A lysine on a β-strand of PurS, a subunit of bacterial phosphoribosylformylglycinamidine synthase, is the landmark of this site. The starting design, a 93-residue minibinder, gathers several side chains around it, pairs a strand with the strand that carries it, and covers a nearby target helix.

Target sequence: MRKYQAHIYVTLRPSVLDPAGTAVVSGLQHMGYDTVEQVRIGKYIELSLSAQDEDSARQQLNIICDQLLANPVIENYRFDLVEREEVSA

Starting binder: SKEEIEGLKEYLLSHYEILKKAKEFKIGKLVIHVLAEDSKGKLPLLEMGVELKEDDSAEEAFKEIVRKLLDFFKKGDPKLAEEFEESFKKYLQ

Backbone model:
């Protein structure tokens, strides 16, 4: 079994309303960042997994993203995998 | 506004659901990820999140995220910060 760290980015689909992002824009503009036009709020997740190879790791990640990390109706996800050769203590 | 607070609630509750499963899925970090653009295309990303410790409960981790977001709003939008604080009072002990 090989060890992987996944870097996962979950974002709203472009056409989906983002009231939370609107709140962040309001905060930035009141701080003096008047030139900010749009903010899209999302999630960044790091997780560890074990798999026989990269293809198996990607299959596990798709399941995890579909079932827990993203709402497939309104969100997209992408991820990067980094194989770890050394076991951290 | 009321729509903004409800949006933040839904957004943060999605984080809480992930935190509840964090040990089961070996999640080590959960961060609010903000992509901000202006007309010139350059603004620092906001990074408000938690690195999950072995002993942390989902509720304690969620309280940390809520507190960080409140601190952000206190600097930029005190009126929204008051509305947010009232809405999330039970997580801001």
């Amino acid at each position: 079994m090989r060890k992987y760290q996944a870097h996962i980015y979950v974002t709203l689909r472009p056409s989906v309303l983002d009231p939370a992002g609107t709140a962040v824009v309001s905060g930035l503009q009141h701080m003096g960042y008047d030139t900010v036009e749009q903010v899209r709020i999302g999630k960044y997740i790091e997780l560890s997994l074990s798999a026989q190879d990269e293809d198996s790791a990607r299959q596990q990640l798709n399941i995890i993203c579909d079932q827990l990390l993203a709402n497939p109706v309104i969100e997209n996800y992408r991820f990067d995998l980094v194989e770890r050769e050394e076991v951290s203590a | 506004s009321k729509e903004e607070i409800e949006g933040l609630k839904e957004y943060l509750l999605s984080h809480y659901e992930i935190l509840k499963k964090a040990k089961e899925f070996k999640i080590g970090k959960l961060v609010i990820h903000v992509l901000a653009e202006d007309s010139k295309g350059k603004l620092p990303l906001l990074e408000m999140g938690v690195e999950l410790k072995e002993d942390d409960s989902a509720e304690e981790a969620f309280k940390e995220i809520v507190r960080k977001l409140l601190d952000f709003f206190k600097k930029g939008d005190p009126k929204l910060a008051e509305e947010f604080e009232e809405s999330f009072k039970k997580y801001l002990q």

All structures and outcomes here come from a structure prediction model, not from measurement, so real binding may differ. Each candidate is made from, and compared with, the best design so far, called the reference.

The first candidate is H15E+F25K, both in the binder's first helix. H15 rests on that lysine, target K43, and F25 lies against target I64 and L68. The pair is predicted to be severely damaging. E15 still reaches K43, but K25 only grazes L68, and hydrogen bonds from binder S14 to target K43 and binder K26 to target S48 disappear, along with binder I27's contact with target I45. Lost packing may contribute, though neither mutation can be blamed alone.

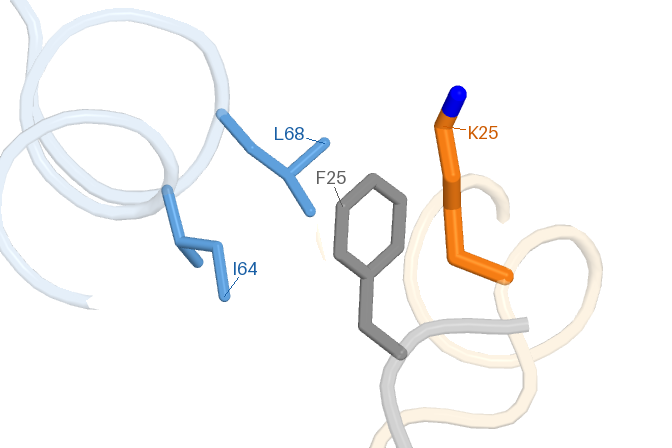
F25K beside target I64 and L68, with the old side chain gray, the new one orange and target residues blue. Each close-up shows one of several predicted models, with close polar atoms joined by dashes; the text counts only contacts that most of the models share.

G76H adds a side chain in the second helix, where the glycine just brushes target S26, G27, H30 and M31. It is predicted to be tolerated. H76 leans on G27 and M31 and forms a backbone hydrogen bond with H30. There seems to be room here, but the added contacts bring no clear gain, and the reference stays.

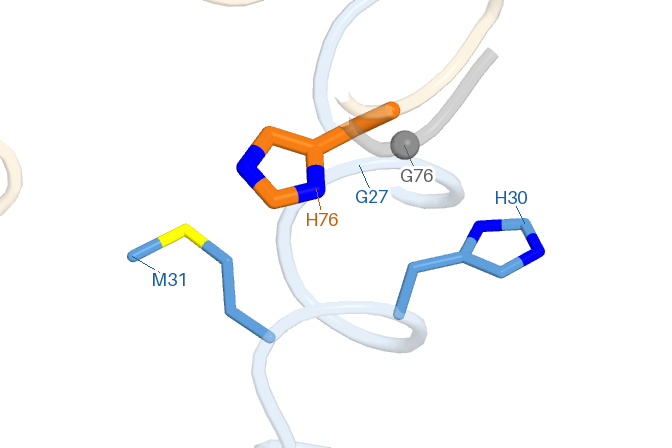
G76H with target G27, H30 and M31.

H15K changes only the histidine lying on target K43. The prediction is severely damaging, and the model cannot place the binder reliably. One plausible cause is repulsion between the two lysines; another is the loss of a flat ring against K43's hydrocarbon stem.

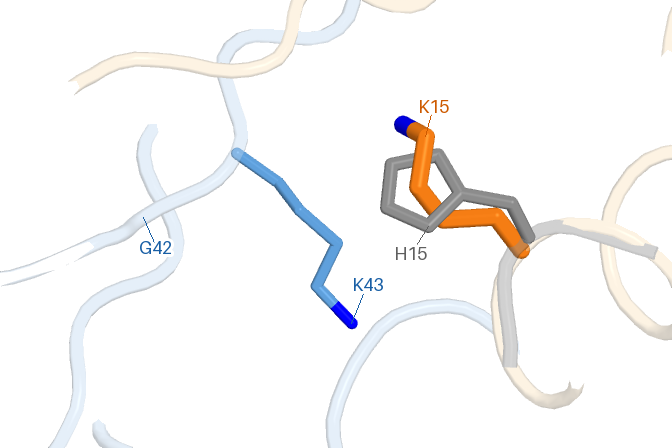
H15K near target G42 and K43.

One helical turn along, I18K replaces an isoleucine that touches target K43 and L69. This too is predicted to be severely damaging, with no dependable bound arrangement. It probably puts a charge into a hydrophobic spot, right beside a like charge.

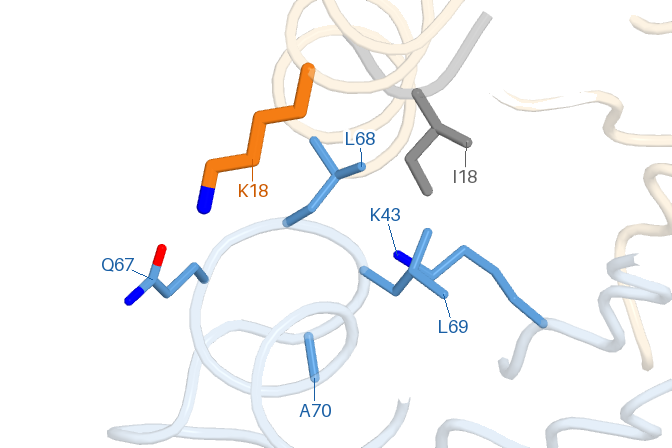
I18K among target K43, Q67, L68, L69 and A70.

H33Y+D38T alters the binder's strand. H33 contacts target Y9, K43 and Y44 and pairs its backbone with G42, while D38 hydrogen bonds to target T35. The combination is predicted to be neutral and is not kept. Binder Y33 preserves the backbone bond and touches target Y9, T11, G42 and K43. T38 has no lasting partner, but binder E37 picks up target Q38. The backbone pairing may matter more than either side chain.

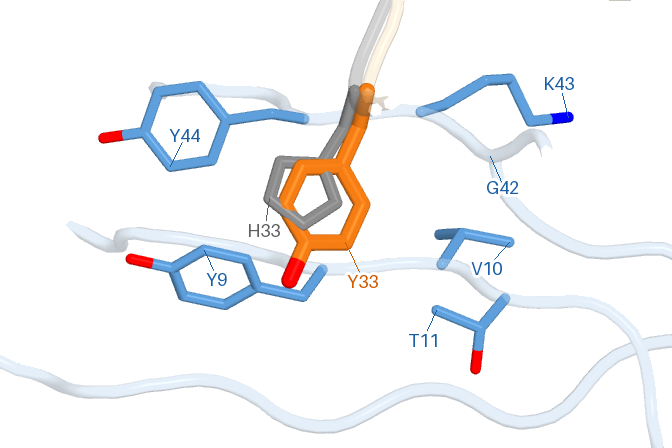
H33Y with target Y9 to T11 and G42 to Y44.

I27M+L43M puts methionine into two binder loops, where I27 sits on target I45 and L47, and L43 on target Y33 and V36. The result is predicted to be damaging. M27 retains both partners, whereas M43 makes no consistent contact. Flexible chains may settle less well than the branched originals, but the two effects cannot be separated.

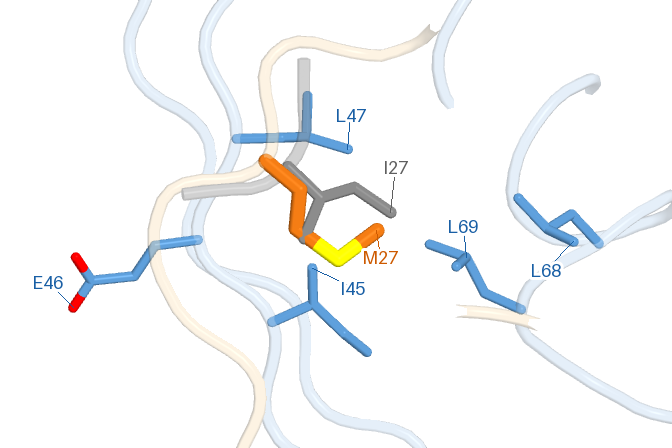
I27M with target I45, E46, L47, L68 and L69.

L43F swaps that same leucine, on target Y33 and V36, for an aromatic residue. It is predicted to be tolerated, leaving the reference in place. F43 only skims V36, while binder L45 gains target L28. The loop may be able to trade one hydrophobic contact for another.

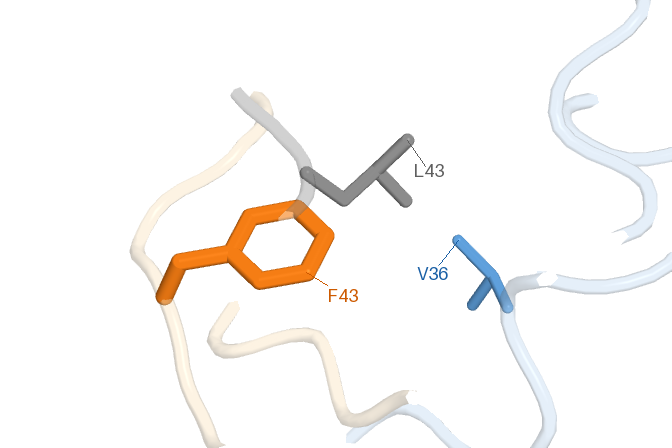
L43F near target V36, with the old binder laid onto the new pose.

L35V shortens a strand residue whose backbone hydrogen bonds to that of target R40. Essentially no change is predicted. V35 makes the same bond, as expected for an interaction that uses no side-chain atoms.

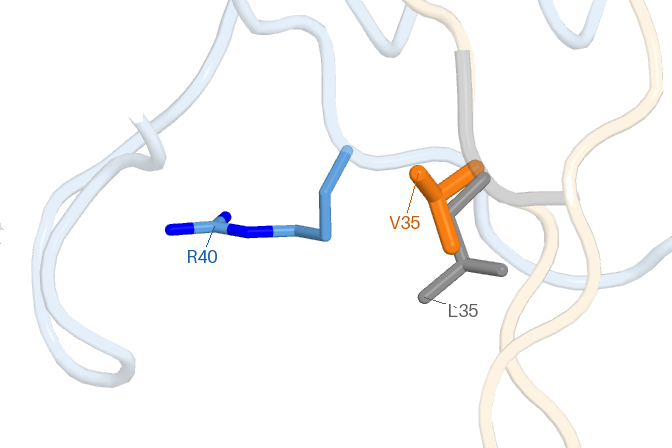
L35V beside target R40.

E3Q removes a charge near the binder's N-terminus, where E3 has only a glancing contact with target P19. The mutation is predicted to be neutral. Q3 is equally peripheral, so there is probably little to gain or lose.

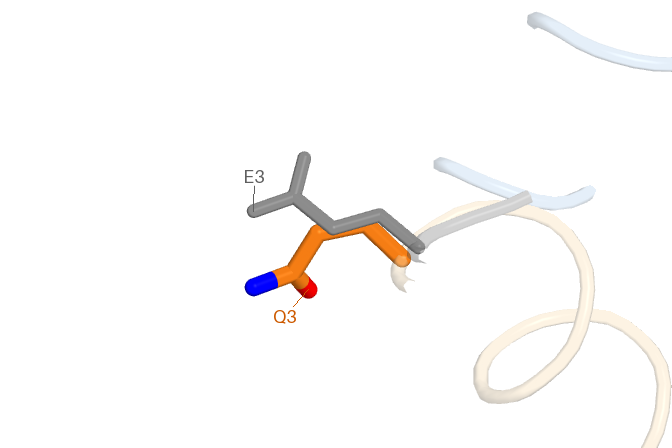
E3Q, with no target residue close enough to be drawn.

E4D+I32R changes a helix residue lying on target T22 and A23 and a strand residue lying on target I41. Together they are predicted to be severely damaging, and no trustworthy complex emerges. An arginine in a hydrophobic contact is the natural suspect, although the shorter aspartate could contribute.

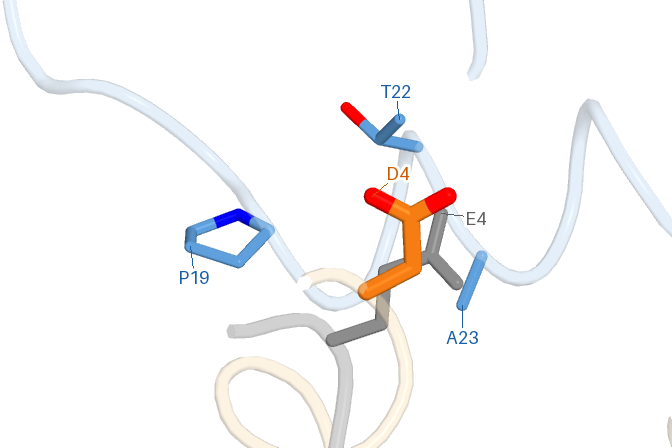
E4D with target P19, T22 and A23.

L35E puts an acid at the position that pairs with the backbone of target R40. It is predicted to be tolerated and is not carried forward. E35 keeps the backbone bond, with no salt bridge to the arginine appearing. Leucine, valine and glutamate all fare alike, suggesting that in this pose the main chain does the work.

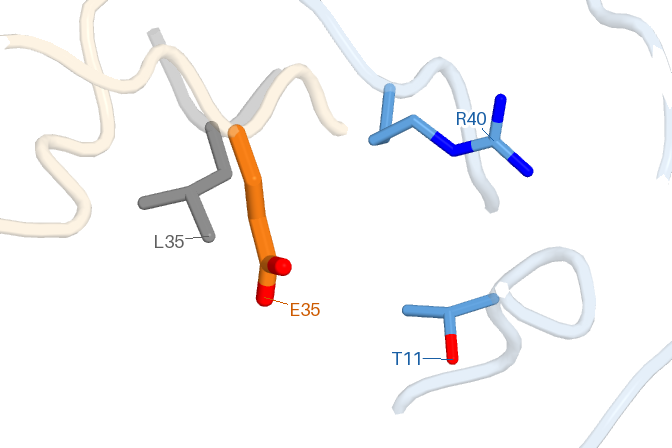
L35E with target T11 and R40.

Y11F+I18M returns to the first helix. Y11 covers target I41, G42 and K43 and hydrogen bonds to the G42 backbone; I18 touches target K43 and L69. This candidate is predicted to be damaging. F11 keeps the packing but lacks the hydroxyl for that bond, M18 adds target I45, and binder K26 loses its backbone bond to target S48. The missing hydroxyl is a reasonable explanation, since a covered backbone group needs a partner, but it is not tested alone.

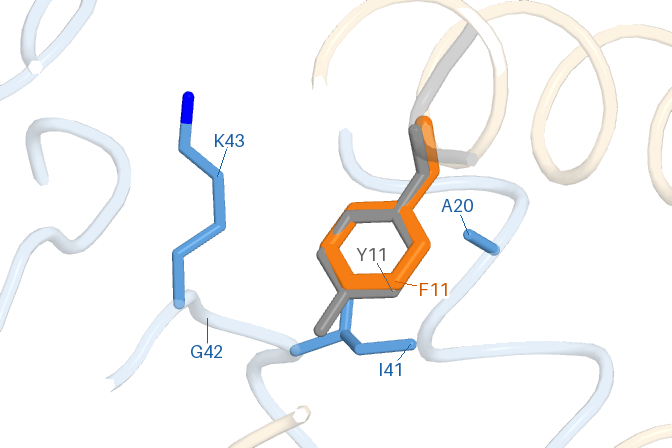
Y11F with target A20, I41, G42 and K43.

In F25M+V34L, the original phenylalanine contacts target I64 and L68, and the valine contacts target V24 and V39. The model predicts a damaging effect. M25 holds only L68, and L34 loses both partners, merely brushing target G42. Binder S14 and H33 also let go of target K43. Both replacements are hydrophobic, so shape is the likelier problem.

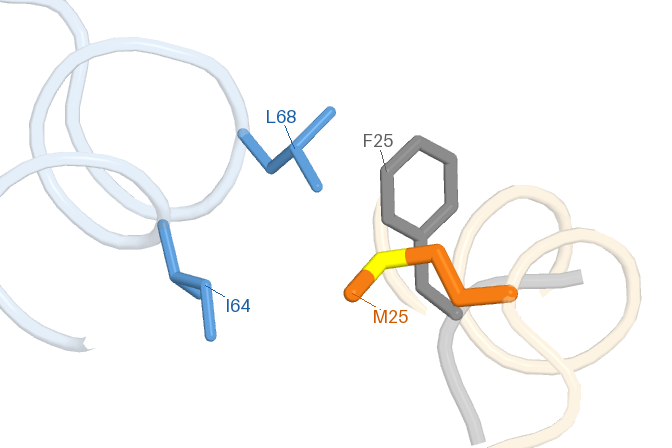
F25M with target I64 and L68, the old binder laid onto the new pose.

L8Y enlarges a leucine that nestles against target A20 and A23. It is predicted to be damaging. Y8 keeps only A20, binder E4 loses A23, and the hydrogen bonds from binder S14 to target K43 and binder D77 to target S26 vanish. Alanines let helices approach closely, and the bulky ring probably disturbs that fit.

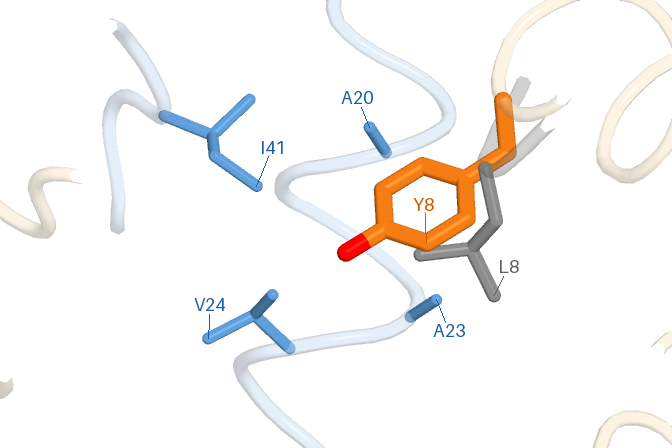
L8Y with target A20, A23, V24 and I41.

V31R, still on the starting design, replaces a strand valine that lies against target Y44 and pairs with its backbone. The mutation is predicted to be advantageous and becomes the reference. The pose shifts: R31 now pairs with the backbone of target E46, packs against it and forms a salt bridge with it, while binder H33 takes over the pairing with Y44. The strand has thus slid by two residues. Binder I32 gains target I45 and binder V34 gains target I41, while binder F25, K26 and I27 lose their links to target I64, S48 and I45, respectively. The charge pair plausibly favors the new register.

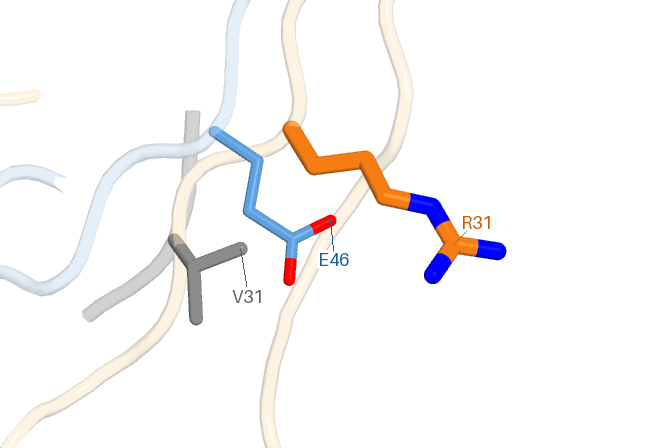
V31R beside target E46, with the old binder laid onto the new pose.

E4L+K29D is built on V31R, where E4 touches target A23 and K29 only skirts target E46, L47 and S48. The outcome is predicted to be severely damaging, leaving no reliable pose to inspect. D29 might repel E46 or compete for binder R31, but a cost from losing E4 is also possible.

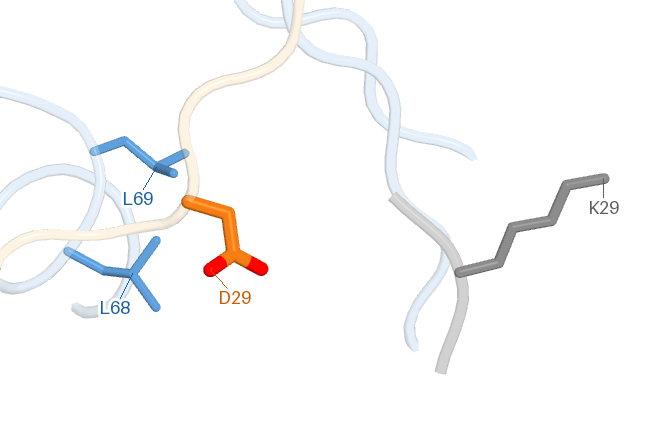
K29D with target L68 and L69, the variant laid onto the earlier design's pose.

H15W+F72W enlarges two rings: H15 on target K43, and F72, in the second helix, on target V24, G27, L28 and M31. This pair is predicted to be advantageous, and both mutations join V31R in the reference. Each tryptophan keeps its predecessor's partners. Binder Y11 and I32 gain contact with K43 and binder L45 with target Y33, while binder V34 leaves target I41. The broad indoles may better cover the lysine's stem and the hollow at G27, though the credit cannot be divided.

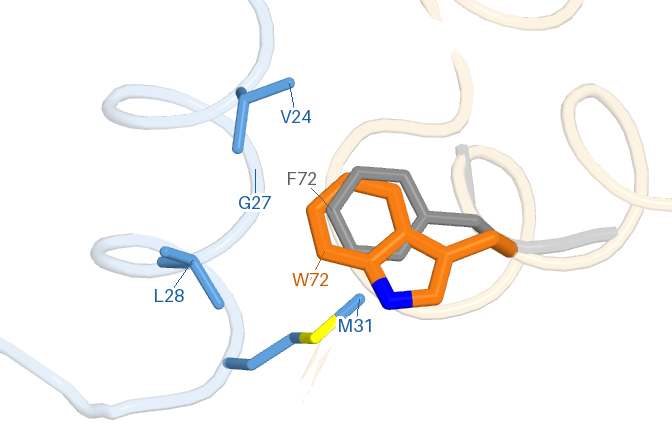
F72W with target V24, G27, L28 and M31.

I32F replaces the strand isoleucine that now contacts target K43 and I45. It is predicted to be severely damaging. F32 retains only I45, and its surroundings rearrange: binder L30 moves from I45 to target L47, binder K21 loses a hydrogen bond to the target Q67 backbone, and binder L45 leaves target L28. New contacts from binder W15 to I45 and binder V34 to target I41 do not compensate. The position probably needs a compact, β-branched side chain, a type that also suits strands.

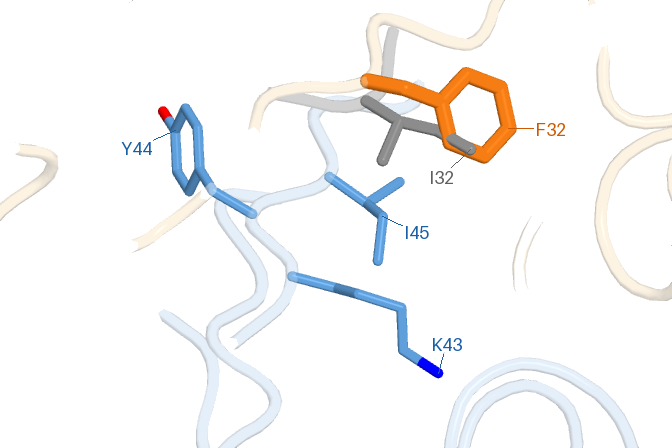
I32F with target K43, Y44 and I45.

F25K now comes alone, with the phenylalanine touching only target L68. It is predicted to be tolerated, and the reference is unchanged. K25 also rests on L68, presumably through its methylene groups. This hints that H15E was the costly half of the first candidate, but the pose has since shifted and F25 has already lost target I64, so the comparison is imperfect.

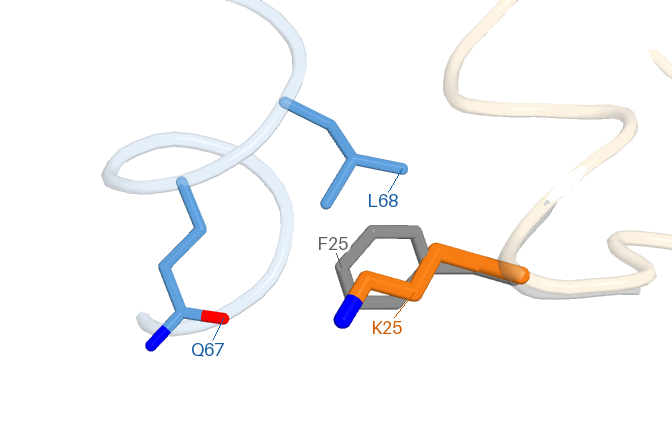
F25K beside target Q67 and L68.

The best design overall is V31R+H15W+F72W. Relative to the start, this set is predicted to be strongly advantageous, and its interface is modelled with confidence.

Final binder: SKEEIEGLKEYLLSWYEILKKAKEFKIGKLRIHVLAEDSKGKLPLLEMGVELKEDDSAEEAFKEIVRKLLDWFKKGDPKLAEEFEESFKKYLQ

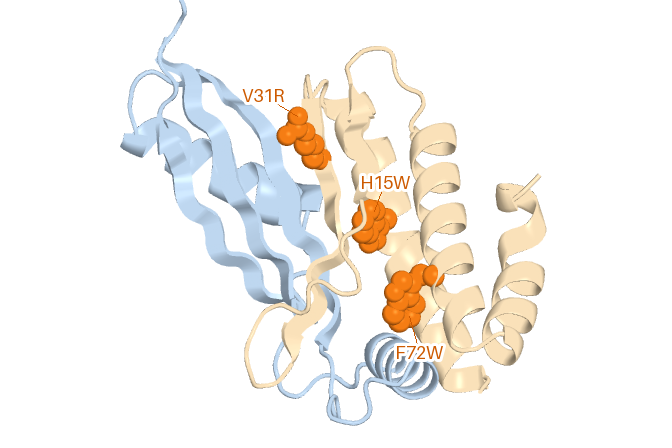
The whole final complex, with the target pale blue, the binder pale orange and side chains that differ from the start as orange spheres.

For this target, the predictions favor a binder that extends the β-sheet. Binder R31, H33, L35 and E37 pair their backbones with target E46, Y44, G42 and R40, respectively. Arginine at binder position 31 adds a salt bridge to E46, and isoleucine at 32 fits against target K43 and I45. Binder positions 33 and 35 accept other side chains, although they are tested only in the original register.

Around target K43, the favored binder residues are a tyrosine at 11 that bonds to the target G42 backbone, a serine at 14 that bonds to the lysine, an uncharged ring at 15 and a branched hydrophobic residue at 18. Against the target helix from A20 to M31, the model favors leucine at binder position 8 and a large aromatic at 72, supported by binder E4, F73 and D77.

The clearest things to avoid are lysine at binder positions 15 or 18 and bulky rings at 8 or 32. Changes to binder E4, Y11 or V34, an acid at 15 or 29, and arginine at 32 also deserve caution, though their predicted costs come only from paired mutations.